Side-chain replacements in a minibinder for ribosomal protein uL10

A phenylalanine on a target helix, met by residues from both helices of the starting minibinder, was the most distinctive feature of this site. The target was large ribosomal subunit protein uL10 from Betaproteobacteria. All structures and binding outcomes described here came from computational prediction, and none was measured.

Target sequence: MSLNRQEKAVVIEEVSAEVAKAQSIIIAEYRGLDVASVTVLRKTARESGVYLRVLKNTLVRRAVAGTPYEELTAQLSGPLMYAISTDPVSAAKILAGFAKTNDKLVIKGGALPNSLLNQDGVKALATMPSREELLSKLMGTMQAPVTQFVRTLNEVPTKFVRGLAAVRDQKEAA

Starting binder sequence: SLEEAQKAIEALLLILKGMLIYGQFRARLAYKAAVKNGEDVDMSAEEFEAALAEQEKEFDAQLERLRKVLYRQIQ

Backbone model:
Amino acid sequence: MSLNRQEKAVVIEEVSAEVAKAQSIIIAEYRGLDVASVTVLRKTARESGVYLRVLKNTLVRRAVAGTPYEELTAQLSGPLMYAISTDPVSAAKILAGFAKTNDKLVIKGGALPNSLLNQDGVKALATMPSREELLSKLMGTMQAPVTQFVRTLNEVPTKFVRGLAAVRDQKEAA
Amino acid sequence: SLEEAQKAIEALLLILKGMLIYGQFRARLAYKAAVKNGEDVDMSAEEFEAALAEQEKEFDAQLERLRKVLYRQIQ
């Protein structure tokens, strides 16, 4: 449980890597959870691909600095369990689902990129379908404007990177 | 209920906005890497950020139109 300075550096690098690829971070108070309950929760998180860990708040403040999750620092008080996922809803579903059957886990809040969530926001997020299912339902329900919308979302990271390299290459060839 | 439907709509819009912001964060990381690796970029950091800001503005307009459509569907 106690970490030396080198071990803390490894943990902060691990957490920073998870935050850099995160699409949601959810936090919960966990006082009074027994070992059996934590074991079940960790298993569920592993099965869903959710990074789940009890972390010191000061370490997380460092890991979220300069990211779209920096506002999360306003919610970091007391001992917290952190759930980090690469899709928008899995962390919320895991923690909110567990909290329904175990009152020792209390959702405190969380964040989507550039947006804070309170407890009610996390609960609403937990009811939403997965990213693929959500996009599929939108496309089936919402005609052509949604299709262009989804296309725009998928192209943002590659559009700007391709544009920079491609424009430079075209200029040099001319 | 109407309240539950409204909460679902707002959660959806936050998810969609979060996807844009995540993509832009990843684009910023790629831009910084290109500059650090000595790649000759033809867009200054100021121009790059202005392009992202314009994209976000256009996306927010799209989100507002979607909000209106969804709210009419639950009335």

Step 1 made the binder replacements Q24Y/R26S in helix 1, where Q24 had grazed target V156, and R26 target A20 and K21. According to the prediction, the pair made the binder far worse at holding the target. No reliable bound arrangement emerged, and neither replacement could be blamed separately.

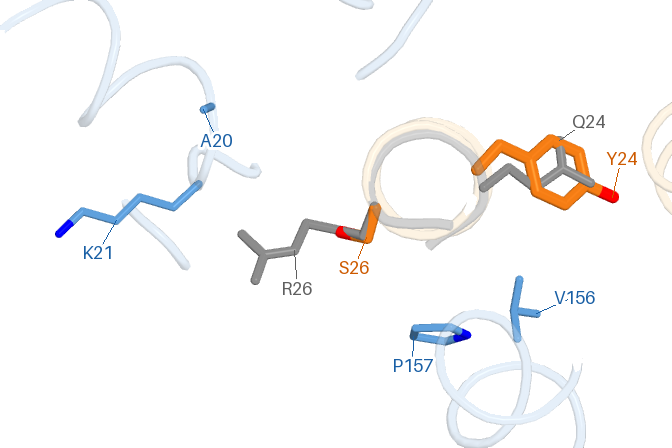
Q24Y/R26S overlaid on the earlier pose near target A20, K21 and V156, with old side chains gray, new ones orange and target residues blue. Throughout, dashed lines are the polar contacts of just the one model drawn; the text follows the consensus of the predictions, so the two can differ.

Step 2 tried E39R/D42L in the binder's loop. E39 had formed a salt bridge with target R168, while D42 had paired with target K171 and touched V167. The variant looked like neither a better nor a worse predicted binder than the start and was set aside. R39 found no steady partner and L42 met target R162, suggesting that the salt bridges were dispensable.

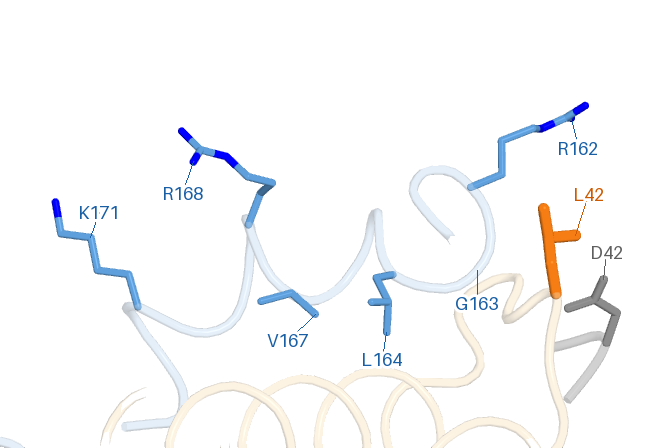
D42L with target R162, V167, R168 and K171.

Step 3 was I21T, at a helix 1 residue that had rested against target P68, P113 and N114. It made predicted binding far weaker, leaving the binder's placement uncertain. Threonine was probably too small and polar for this proline-lined surface.

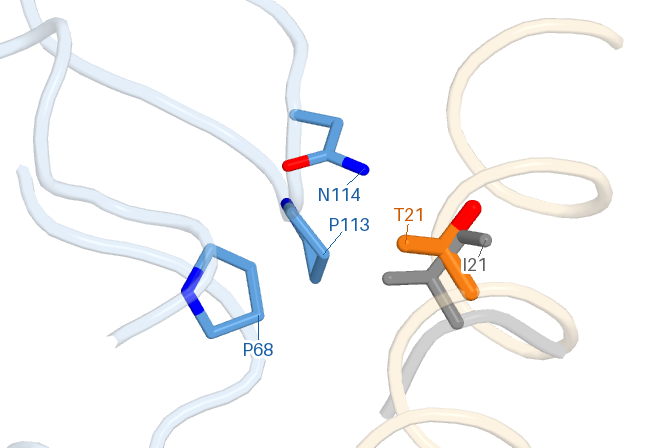
I21T with target P68, P113 and N114.

Step 4 was L12V in helix 1, where leucine had touched target M128 and L134. The computed effect on binding was neutral, and leucine stayed. Valine retained only target L134, so reaching M128 from here seemed unnecessary.

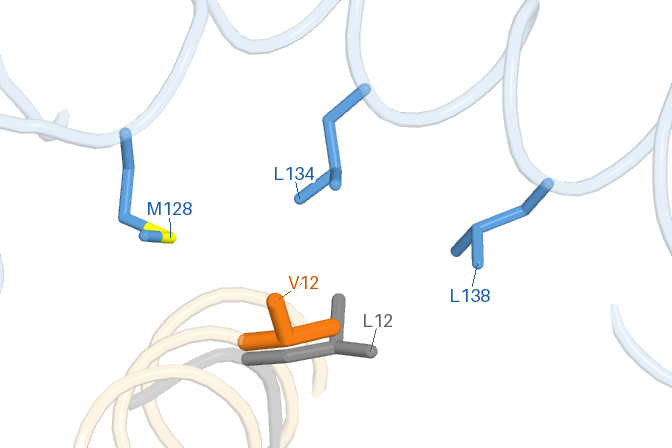
L12V with target M128, L134 and L138.

Step 5 combined L14V/R26L in helix 1. L14 had brushed target L112, S115 and L117, and R26 had lain at the edge of target A20 and K21. Much of the predicted affinity was lost. The variant could not be placed reliably, and each replacement's share remained unknown.

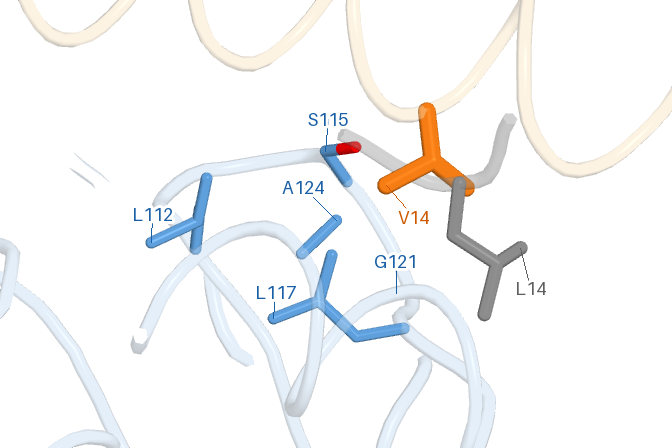
L14V with target L112, S115 and L117.

Step 6 tested L14F alone, at the same leucine beside target L112 and S115. The computed verdict was strongly destabilizing for binding. No dependable complex was obtained, perhaps because a rigid ring could not fit where leucine had.

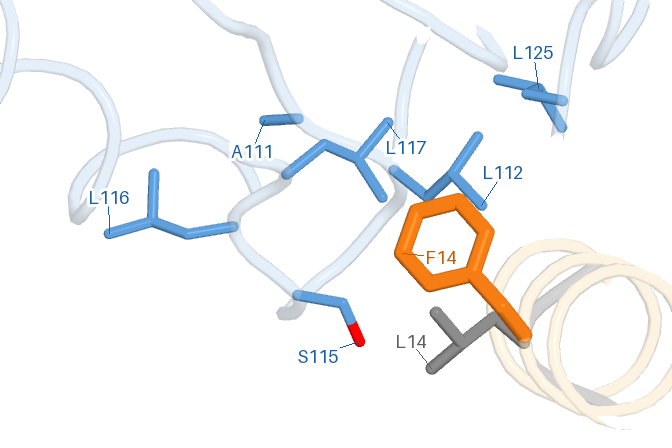
L14F overlaid on the earlier pose near target L112, S115, L117 and L125.

Step 7 was A11L in helix 1, where alanine had touched target A124 and M128. The prediction made this binder far better at holding the target, and it became the best design so far. Leucine kept both contacts and added target L125, probably filling hydrophobic space that a methyl group left empty.

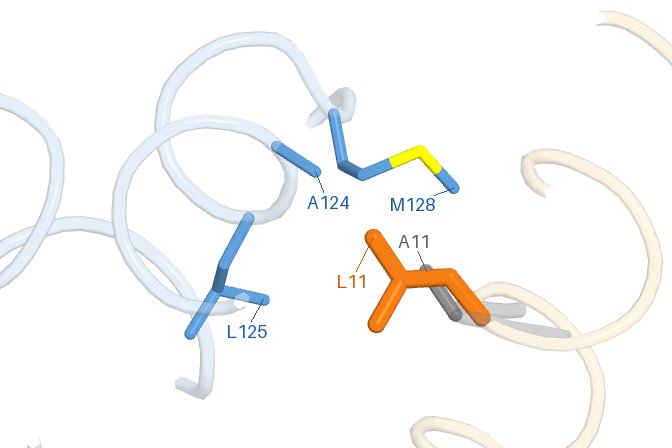
A11L with target A124, L125 and M128.

Step 8 added R26Y/F48Y to the A11L design. There, R26 hydrogen-bonded to the backbone of target A20, and F48 in helix 2 lay against target F160. The variant looked like a far worse predicted binder than the best design so far. Its position on the target was too uncertain to show which tyrosine was responsible.

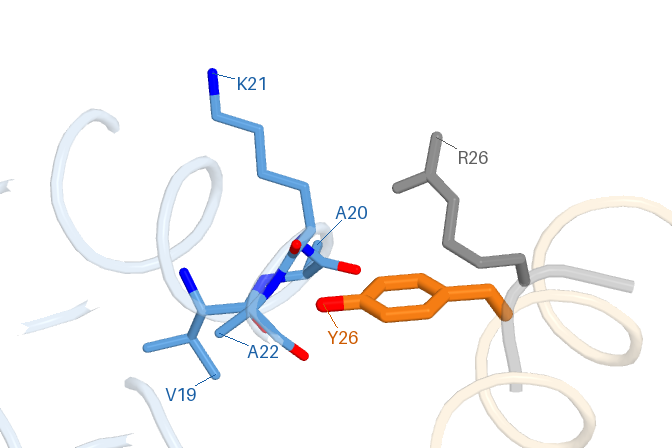
R26Y overlaid on the earlier pose near target V19, A20, K21 and A22.

Step 9 was Q55V in helix 2, where glutamine had leaned on target V156. It made modelled binding far weaker. The binder shifted, bringing V55 against target F149 and V167. Binder L16 and F59 lost target F149, and binder F48 lost target F160, so the new arrangement apparently cost more packing than it supplied.

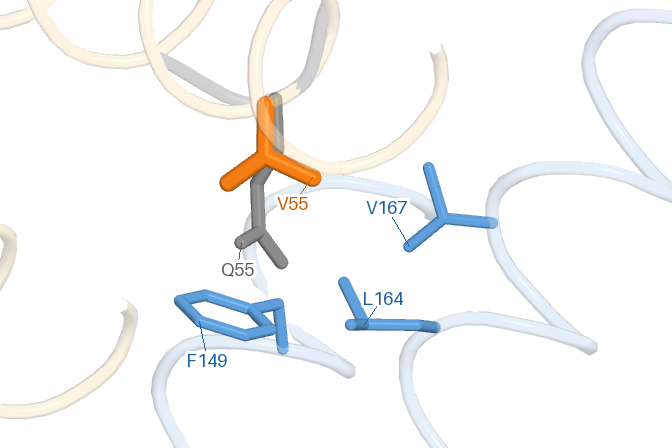
Q55V with target F149, L164 and V167, the old binder overlaid on the new pose.

Step 10 tested R26Q, at the arginine bonded to the backbone of target A20. Judged against the best design so far, the effect was a reduction in predicted binding. Glutamine kept the hydrogen bond, so the contacts did not explain the loss, though arginine's charge or length may have mattered.

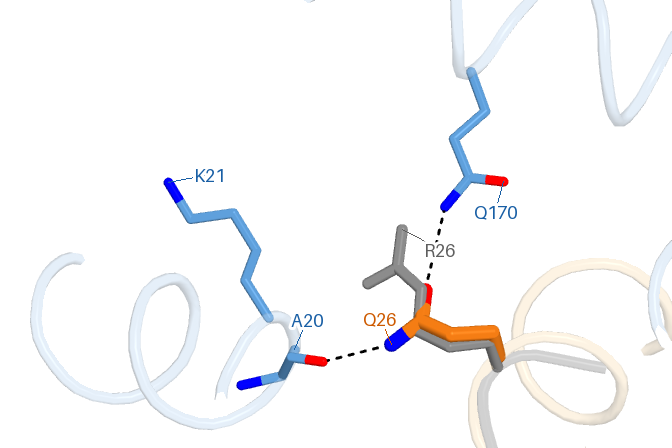
R26Q with target A20, K21 and Q170.

Step 11 paired L12Q/Y22G in helix 1. L12 had contacted target M128 and L134, and Y22 had covered target K21, A22 and Q23. Predicted affinity was gained, and both replacements were carried forward with A11L. Q12 kept target L134, G22 just reached target P113, and binder R26 now also nestled against target A20. Removing the ring may have let the helix settle closer, but neither replacement was tested alone.

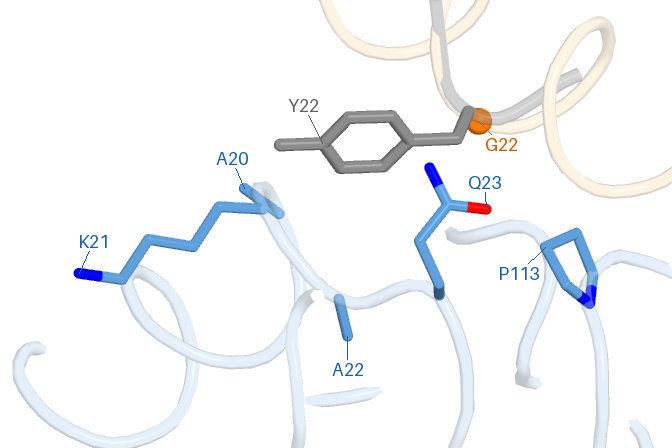
Y22G with target K21, A22, Q23 and P113.

Step 12 tried Q12I/L20F in helix 1, where Q12 had touched target L134 and L20 had skimmed target T152 and L153. The computed verdict was neutral for binding, and the pair was not kept. Both new residues had the same partners as the old, suggesting that extra hydrophobic surface there offered little.

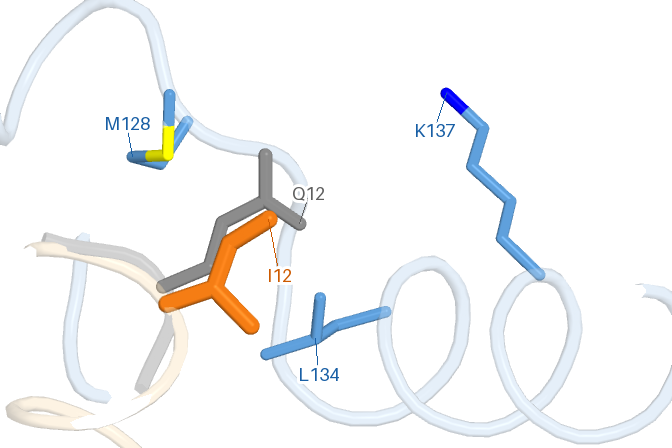
Q12I with target M128, L134 and K137.

Step 13 was G18I, at a helix 1 glycine in faint contact with target Q23 and P113. According to the prediction, it left the binder far worse at holding the target, with no well-defined placement. A branched side chain probably lacked room between the two proteins.

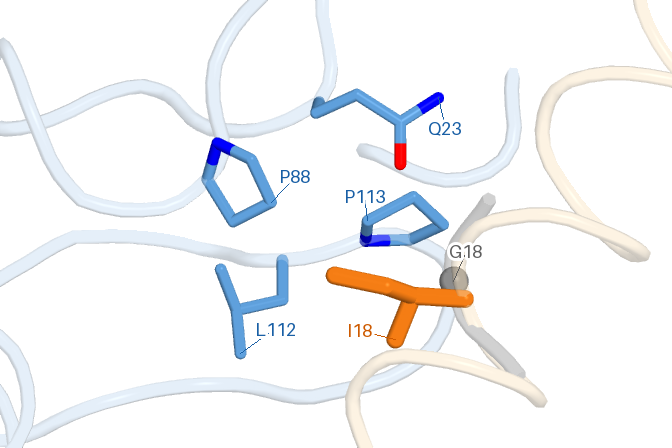
G18I with target Q23, P88, L112 and P113.

Step 14 changed both helices with F25I/F59S. F25 had sat against target A20, T67 and P68, and F59 against target F149, T152 and L153. The modelled variant looked like a far worse binder than the best design so far. I25 lost target T67, S59 only grazed target F149 and T152, and binder R26 let go of target A20. Lost aromatic packing was a likely cause, though the two effects could not be separated.

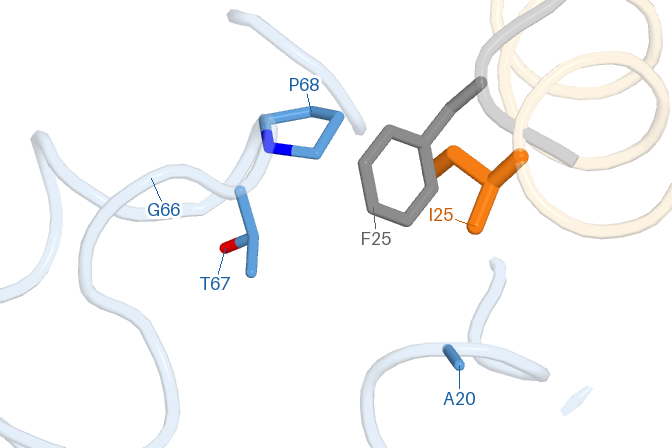
F25I with target A20, T67 and P68.

Step 15 was L11V, at the leucine spanning target A124, L125 and M128. It made predicted binding no different, and leucine stayed. Valine still reached target L125 and M128, so a modest increase in size over alanine appeared sufficient.

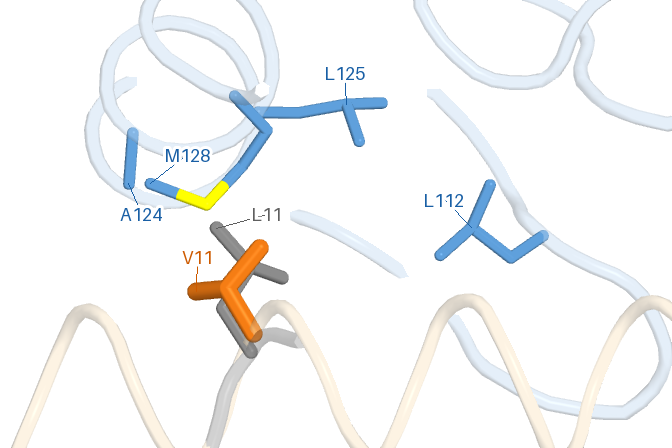
L11V with target A124, L125 and M128.

The best design overall carried A11L/L12Q/Y22G and was predicted to bind far better than the start, with a confidently modelled interface.

Final binder sequence: SLEEAQKAIELQLLILKGMLIGGQFRARLAYKAAVKNGEDVDMSAEEFEAALAEQEKEFDAQLERLRKVLYRQIQ

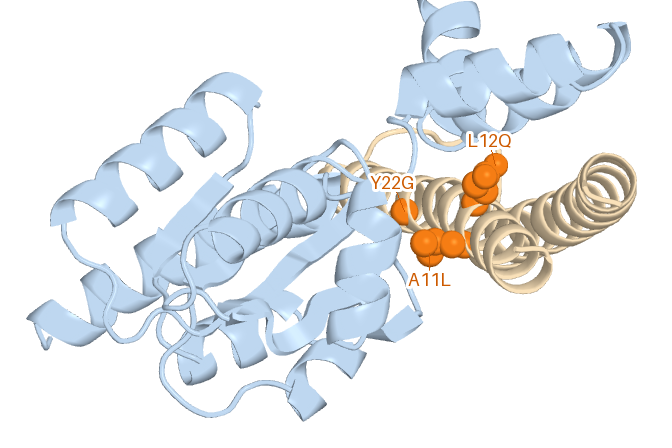
The final complex, with the target pale blue, the binder pale orange and the A11L/L12Q/Y22G replacements as orange spheres.

The predictions favored a largely hydrophobic face on binder helix 1. Position 11 did best with an aliphatic side chain larger than alanine against target L125 and M128, position 14 with leucine, and position 21 with isoleucine against the target's prolines. Binder I15 and M19 also lined this face but were never varied. Arginine was preferred at binder position 26 and glycine at 18, with weaker evidence for glycine at 22, while position 12 was tolerant.

The favored design also kept binder F25 against target P68, F48 against target F160 and F59 against target F149, although these rings were changed only in paired replacements. The predictions argued against bulk at binder position 18, an aromatic ring at 14, a small polar residue at 21, and valine in place of glutamine at 55.